The target was a BON domain-containing protein from the Terrabacteria group, possibly just one domain of it: MKHYEIIIKGHIDWRRADWFAGLEITQLPDGKSLLSGEVADQAALHGILNRVRDMGLPLLSVKQKE

The starting binder was an antibody Fv, with its heavy chain (HC) and light chain (LC) each numbered sequentially: VH: EVQLVESGGGLVQPGGSLRLSCAASGFTDDFYPMHWVRQAPGKGLEWVASIIPKYGNTYYADSVKGRFTISADTSKNTAYLQMNSLRAEDTAVYYCAREEGPFSPSGYFAYWGQGTLVTVSS VL: DIQMTQSPSSLSASVGDRVTITCRASQSIGDYLAWYQQKPGKAPKLLIYSATTLQSGVPSRFSGSRSGTDFTLTISSLQPEDFATYYCQQDYGTKGPNITFGQGTKVEIK

Structure prediction before any mutation:
Amino acid sequence: MKHYEIIIKGHIDWRRADWFAGLEITQLPDGKSLLSGEVADQAALHGILNRVRDMGLPLLSVKQKE
Amino acid sequence: EVQLVESGGGLVQPGGSLRLSCAASGFTDDFYPMHWVRQAPGKGLEWVASIIPKYGNTYYADSVKGRFTISADTSKNTAYLQMNSLRAEDTAVYYCAREEGPFSPSGYFAYWGQGTLVTVSS
Amino acid sequence: DIQMTQSPSSLSASVGDRVTITCRASQSIGDYLAWYQQKPGKAPKLLIYSATTLQSGVPSRFSGSRSGTDFTLTISSLQPEDFATYYCQQDYGTKGPNITFGQGTKVEIK
Repeated sequence: MKHYEIIIKGHIDWRRADWFAGLEITQLPDGKSLLSGEVADQAALHGILNRVRDMGLPLLSVKQKE
Repeated sequence: EVQLVESGGGLVQPGGSLRLSCAASGFTDDFYPMHWVRQAPGKGLEWVASIIPKYGNTYYADSVKGRFTISADTSKNTAYLQMNSLRAEDTAVYYCAREEGPFSPSGYFAYWGQGTLVTVSS
Repeated sequence: DIQMTQSPSSLSASVGDRVTITCRASQSIGDYLAWYQQKPGKAPKLLIYSATTLQSGVPSRFSGSRSGTDFTLTISSLQPEDFATYYCQQDYGTKGPNITFGQGTKVEIK
């Protein structure tokens, strides 16, 4: 598993962790949201990114952290 | 019909431990957050902890962080509150509560159990 | 930390009276406010959510309103079964729940 930080445009309620495989949701200034947490593999990562796309949420960045 | 039933309350000495249970029935989905809210005798309501059962995301009030652990067993539709290092200030009726659903307005407790009394007394 | 200041702490009123209870948030919380009724020995019951929306099964004599950070619960015509303590609750959180309750208002019927 690797730690990821995904930033999207829009505020999402913390309960939506159920849509993003349990990633923690933090509402940021400027109307953005941070999705953060452990992601099992590349397939899981792309599954999360596809969910962002399907919901029409603009993707701003994806970063892998140590 | 959604029902929430708490158990596990009782009398305990300061520094002791208790484990509370909240048995839930009538849920068709385990994505709904489960919450513990407490009320000291003659006092108001205080949020304690929350969990998203499916993924295990947990959240705590500052007053209990490090001492209490919320958990869930989705196969039993049950949430738990493990309370360690108990203090007199933790004396309260402990309610479990749940929001209406994943697509309803959130942050509001539509369902409550009957409560279970925890008394911490030296 | 968001504080909810509820007033009055208690009141007495007659059946049929209009009763008004207020909560003030220490900062903007949008419409993330709920009202609960609690009778002695019972769990709280949700009355109003999203500041103004009546919960299903709650009598229409209950209503909620907002003006900035001031929130009001109104009982248009007090009934004997409305003897209870009322709490406001906010959940304006940027990371997980950030839940606080007002200290409560006890409504006594004369």

All structures and effects on binding described here were computed predictions, not measurements.

When LC Thr94→Asn and LC Gly96→Ser were introduced together into the starting design, predicted binding to the target was weakened. Both positions lay in CDR-L3. Thr94 had rested against Gln27 in a target strand and shared a backbone-to-backbone hydrogen bond with it, while Gly96 had only grazed target Trp14, Glu24 and Ile25. The mutant could not be placed reliably on the target, so its contacts were unknown. Either mutation might have disturbed the shape that let this loop meet the strand. The starting design remained the running best.

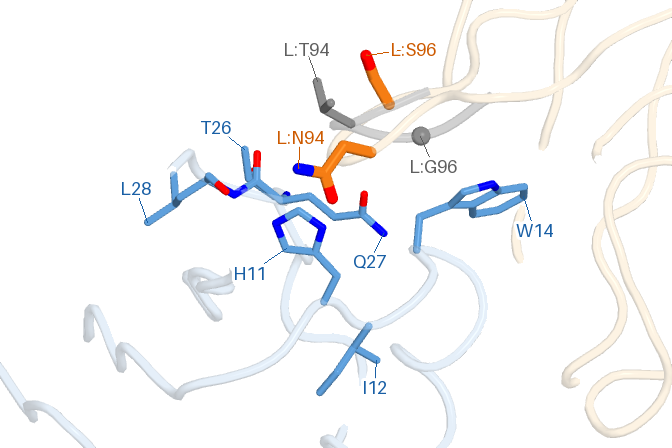
LC Thr94→Asn and Gly96→Ser, laid onto the earlier design's pose near target Trp14, Thr26 and Gln27, with old side chains in gray, new ones in orange and target residues in blue. These views use one predicted model apiece and draw its polar contacts as dashes; the text follows the consensus of the predictions, so the two can differ.

Swapping in HC Phe103→Asp gave a binder predicted to be stronger. The phenylalanine, in CDR-H3, had lain against target Trp19. The aspartate made no lasting contact with the target, and neighboring HC Pro102 also lost its backbone hydrogen bond to target Arg16. These losses did not explain the gain, although they suggested that neither interaction was essential. This mutant became the running best.

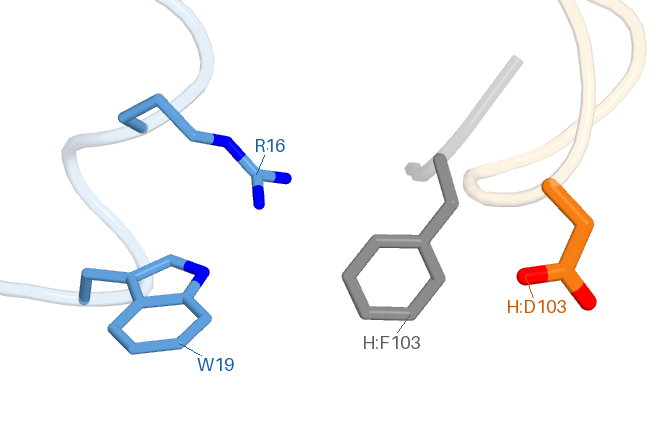
HC Phe103→Asp, shown with target Arg16 and Trp19.

With HC Phe31→Asp and HC Tyr59→Phe in the binder, its computed affinity for the target fell. Phe31, in CDR-H1, had been just within reach of target Asp18, whereas the aspartate held no steady contact. Tyr59, in CDR-H2, had leaned on target Trp14 and Glu24 and formed a hydrogen bond with the latter. Phenylalanine, lacking the hydroxyl, kept only the Trp14 contact, and LC Lys95 picked up a salt bridge to Glu24. The lost hydrogen bond and a new negative charge near Asp18 were both plausible costs, but their effects could not be separated. Neither mutation was kept.

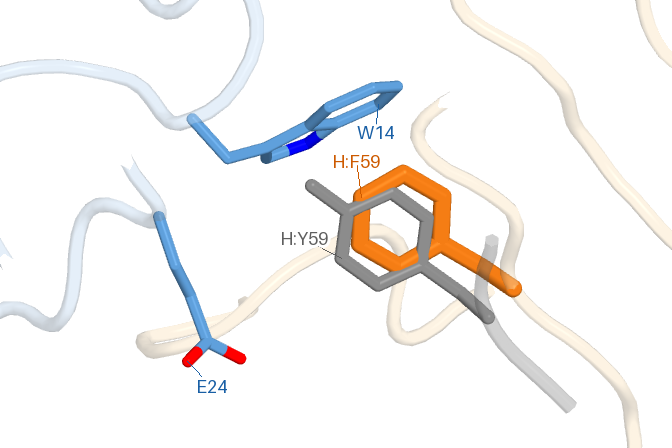
HC Tyr59→Phe, shown with target Trp14 and Glu24.

The LC Gly96→Ser mutant, this time without a change at position 94, was predicted to bind far more weakly than the running best. The glycine's light contacts with target Trp14, Glu24 and Ile25 gave way to a complex with no dependable arrangement. Glycine fits tight spaces and adopts backbone angles that other residues resist, so even a small side chain may have crowded the interface or reshaped CDR-L3. This mutation could thus have accounted for the first mutant's decline, leaving the effect of Asn94 unknown. Gly96 was retained.

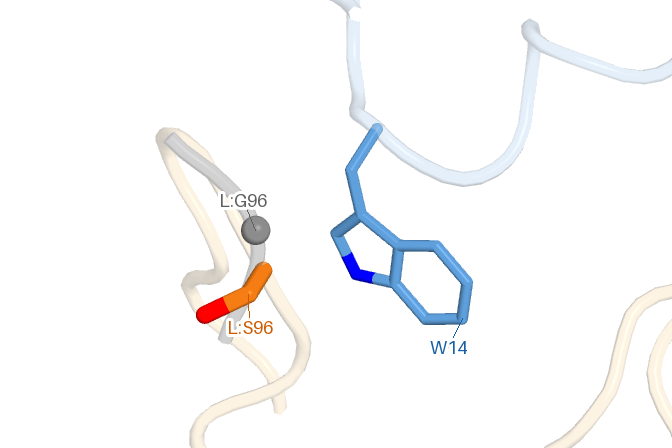
LC Gly96→Ser, shown with target Trp14.

When LC Tyr32→Lys was introduced into the running best, modelled binding improved. Neither the tyrosine nor the lysine at this CDR-L1 position touched the target consistently, so direct contacts offered no explanation. An indirect effect on nearby loops or on surface charge was possible. The lysine joined HC Asp103 in the running best.

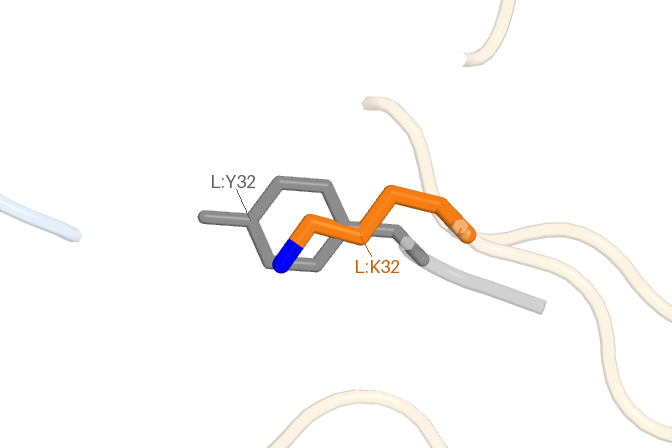
LC Tyr32→Lys, with no target residue close enough to be drawn.

Swapping in HC Glu99→Arg left the binder much weaker in the prediction. Glu99, in CDR-H3, had lain against Arg15 of the target helix and formed a salt bridge with it. With arginine in its place, no convincing binding position emerged. The mutation replaced a complementary charge with a longer side chain of the same sign as Arg15, which probably turned attraction into repulsion and crowding. The glutamate stayed.

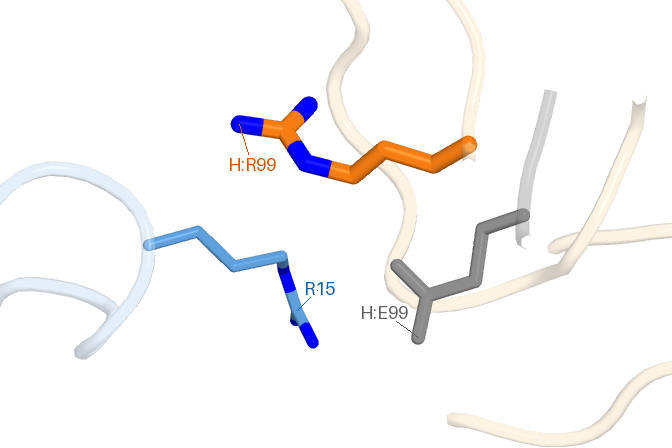
HC Glu99→Arg, shown with target Arg15.

Once the binder carried LC Gly96→Arg, its expected affinity dropped steeply. The glycine had brushed target Trp14 and Glu24, and the mutant's position on the target was uncertain. Although arginine can pair with a glutamate or stack against a tryptophan, no such benefit was apparent. Since small, neutral serine had also fared badly, the likely requirement was glycine's lack of a side chain or its backbone freedom. The running best was unchanged.

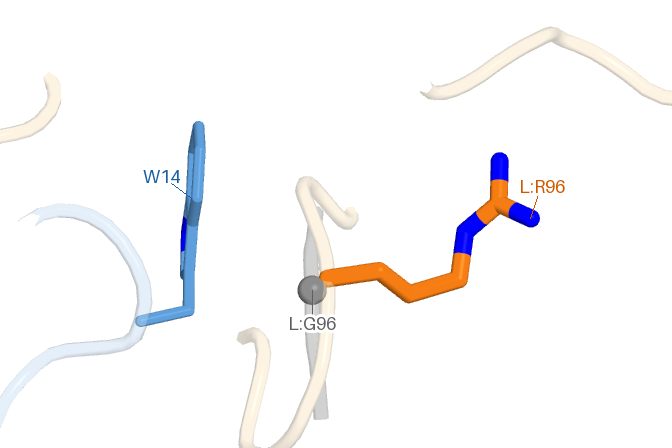
LC Gly96→Arg, shown with target Trp14.

The HC Phe31→Asn mutant showed predicted binding on par with the running best. In this comparison the phenylalanine sat against target Asp18, while the smaller, polar asparagine only skimmed it. The aromatic ring therefore seemed to contribute little. That cast some suspicion on HC Tyr59→Phe in the earlier double mutant, although neutral asparagine could not reveal the cost of a charged aspartate at position 31. The mutation was not carried forward.

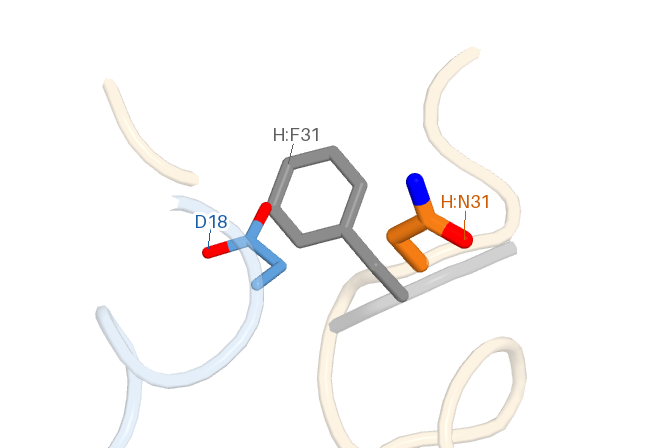
HC Phe31→Asn, shown with target Asp18.

When LC Pro97→Leu was introduced into the running best, predicted binding was greatly weakened. Pro97, in CDR-L3, had nestled against target Trp14, and the leucine mutant had no well-defined placement. Proline offers an aromatic ring a compact nonpolar surface while also restraining the backbone. Leucine preserved the nonpolar character but probably supplied neither the same fit nor the same loop shape. It was discarded.

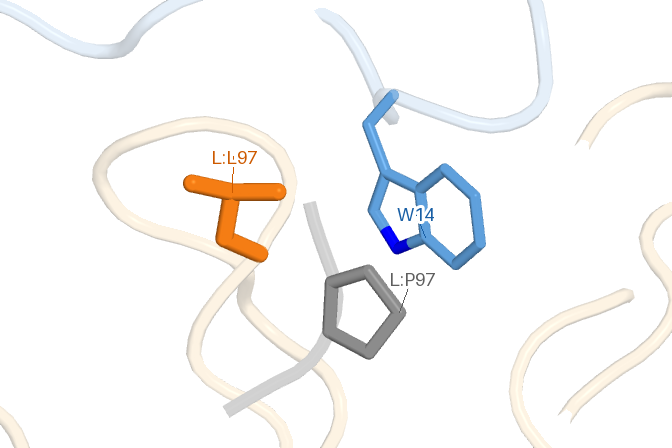
LC Pro97→Leu, shown with target Trp14.

Swapping in LC Pro97→Met produced a far weaker binder by prediction. Again a design with proline against target Trp14 gave way to one that could not be positioned with confidence. Methionine is unbranched and flexible, and often adapts where leucine cannot. Its similar result suggested that the site depended on proline's compact, rigid ring more than on hydrophobicity alone. Pro97 was kept.

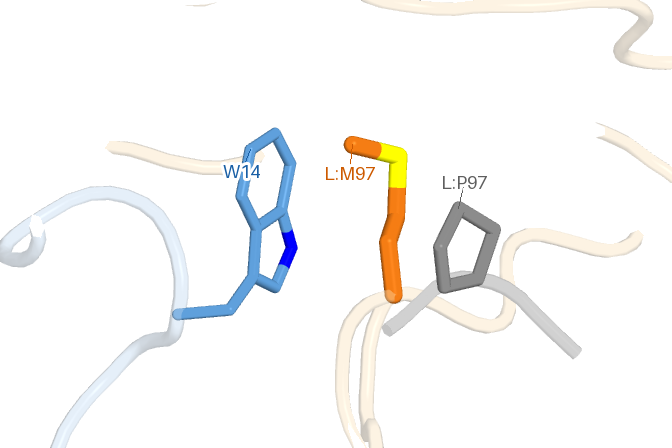
LC Pro97→Met, shown with target Trp14.

With HC Tyr32→Ile and HC Tyr55→Asn together, the binder's computed affinity fell sharply. Tyr32, in CDR-H1, had contacted target Arg15. Tyr55, in CDR-H2, had covered target Asp18 in the helix and Ala21 and Gly22 in the following loop. Such small loop residues leave a shallow surface that suits a flat ring, and asparagine would be expected to cover less of it. The mutant's contacts could not be established, however, and either mutation might have been responsible. Both tyrosines remained.

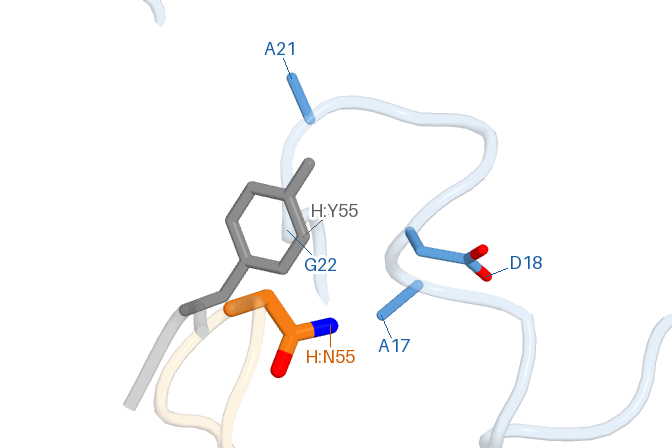
HC Tyr55→Asn, laid onto the earlier design's pose near target Ala17, Asp18, Ala21 and Gly22.

The HC Pro102→Gly mutant was expected to bind about as well as the running best. The proline had made only marginal contact with target Arg16, and the glycine made none that persisted. Elsewhere in CDR-H3, HC Pro105 came to rest against target Asp13, Arg15 and Arg16, while HC Ser106 lost its contact with Arg15. This part of the loop apparently could exchange one set of contacts for another at little net cost. The mutation was not adopted.

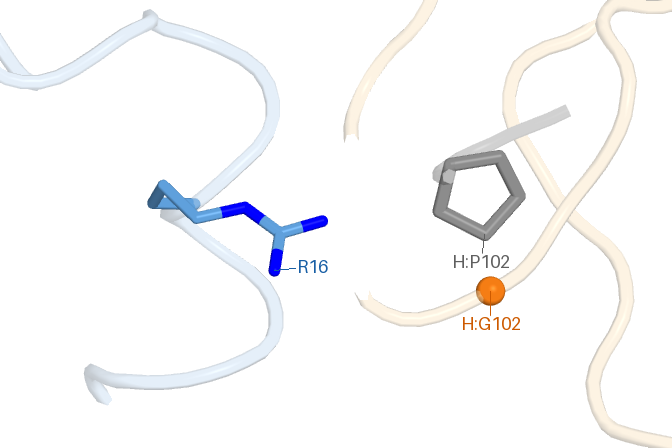
HC Pro102→Gly, shown with target Arg16.

When HC Tyr32→Thr was introduced into the running best, predicted binding was essentially unchanged. The tyrosine's contact with target Arg15 disappeared and threonine did not replace it, so that contact appeared dispensable. This made HC Tyr55→Asn the likelier cause of the large loss seen with HC Tyr32→Ile, though isoleucine might have brought a penalty that threonine did not. The running best kept Tyr32.

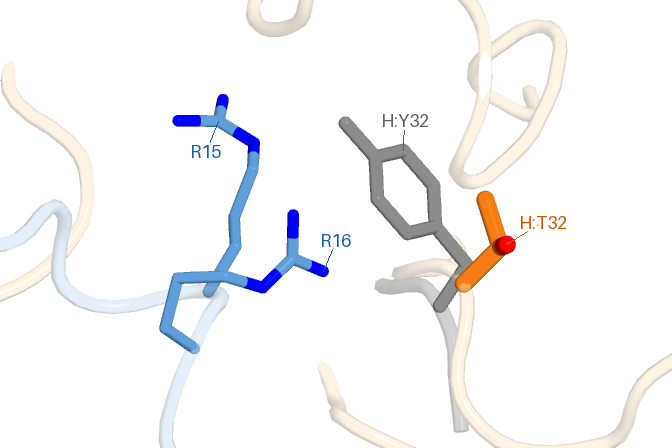
HC Tyr32→Thr, shown with target Arg15 and Arg16.

Swapping in HC Ile52→Leu and HC Asp103→Tyr yielded a stronger predicted binder. Ile52, in CDR-H2, had touched target Trp14, while leucine reached both Trp14 and Arg15. Nearby HC Lys54 also gained a contact with target Asp18. At position 103, tyrosine was no more engaged with the target than aspartate had been. Leucine branches farther from the backbone than isoleucine, which may have improved the fit of CDR-H2 against the helix, but neither mutation was tested alone. Both were carried into the running best.

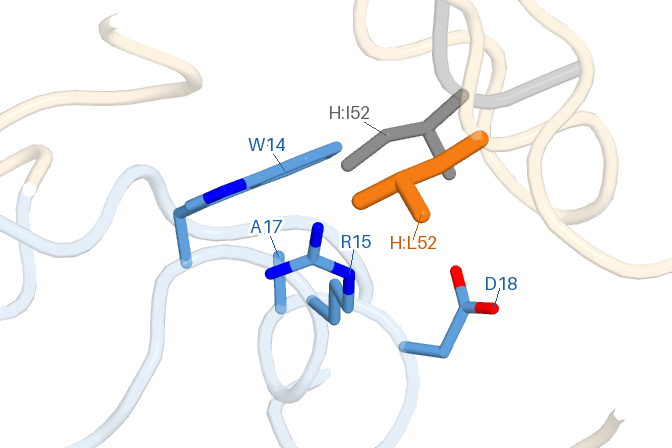
HC Ile52→Leu, shown with target Trp14, Arg15, Ala17 and Asp18.

When the binder carried HC Ser106→Leu and LC Pro97→Val, its modelled affinity fell by a wide margin. Ser106 had contacted target Arg15, and the larger leucine spread across Asp13, Arg15 and Arg16. Valine preserved proline's contact with target Trp14. HC Ser50 gained a contact with Trp14 and HC Pro102 regained its backbone hydrogen bond to Arg16, but LC Thr94 no longer rested against target Gln27. The added contacts thus brought no net benefit. Given the earlier results at position 97, losing proline may have shifted CDR-L3 along the target strand, although placing nonpolar leucine among charged residues could also have been costly. Neither mutation was kept.

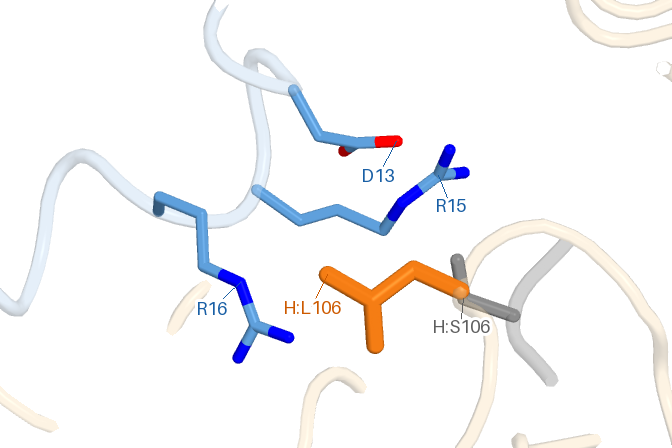
HC Ser106→Leu, shown with target Asp13, Arg15 and Arg16.

The best design overall carried HC Ile52→Leu, HC Phe103→Tyr (by way of aspartate) and LC Tyr32→Lys. It was predicted to bind far better than the starting design, with moderate confidence in the modelled interface.

Its sequence was: VH: EVQLVESGGGLVQPGGSLRLSCAASGFTDDFYPMHWVRQAPGKGLEWVASILPKYGNTYYADSVKGRFTISADTSKNTAYLQMNSLRAEDTAVYYCAREEGPYSPSGYFAYWGQGTLVTVSS VL: DIQMTQSPSSLSASVGDRVTITCRASQSIGDKLAWYQQKPGKAPKLLIYSATTLQSGVPSRFSGSRSGTDFTLTISSLQPEDFATYYCQQDYGTKGPNITFGQGTKVEIK

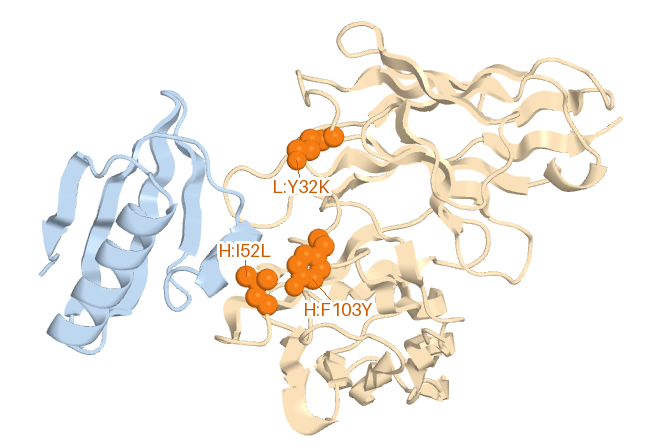
The whole final complex, with the target in pale blue, the binder in pale orange and the side chains that differ from the start as orange spheres.

Taken together, the predictions favored a binder built around Trp14 and Arg15 of the target helix. Trp14 was met by nonpolar and ring-shaped side chains from HC Pro33, His35, Leu52 and Tyr59 and from LC Pro97. Arg15 was matched by acidic partners, HC Glu99 and LC Asp91, and also touched HC Pro33, Leu52 and Ser106. Farther along the target, the favored design placed an aromatic HC Tyr55 over Asp18, Ala21 and Gly22, with HC Lys54 beside Asp18, and offered hydrogen bonds from HC Asn57 to the Gly22 backbone and from HC Asn57 and Tyr59 to Glu24. CDR-L3 held the target strand, with LC Lys95 against Thr26 and LC Thr94 pairing its backbone with that of Gln27.

The predictions argued most clearly against a positive charge at HC position 99 and against replacing LC Gly96 or Pro97. They also favored keeping HC Tyr55, the hydroxyl of HC Tyr59 and a small HC Ser106, though that evidence came only from paired mutations. HC positions 31, 32 and 102 tolerated certain smaller residues without benefit. HC position 103 and LC position 32 had no steady contact with the target in the final design, yet mutations at each had improved predicted binding, so the predictions favored preserving the central contacts while exploring the positions around them.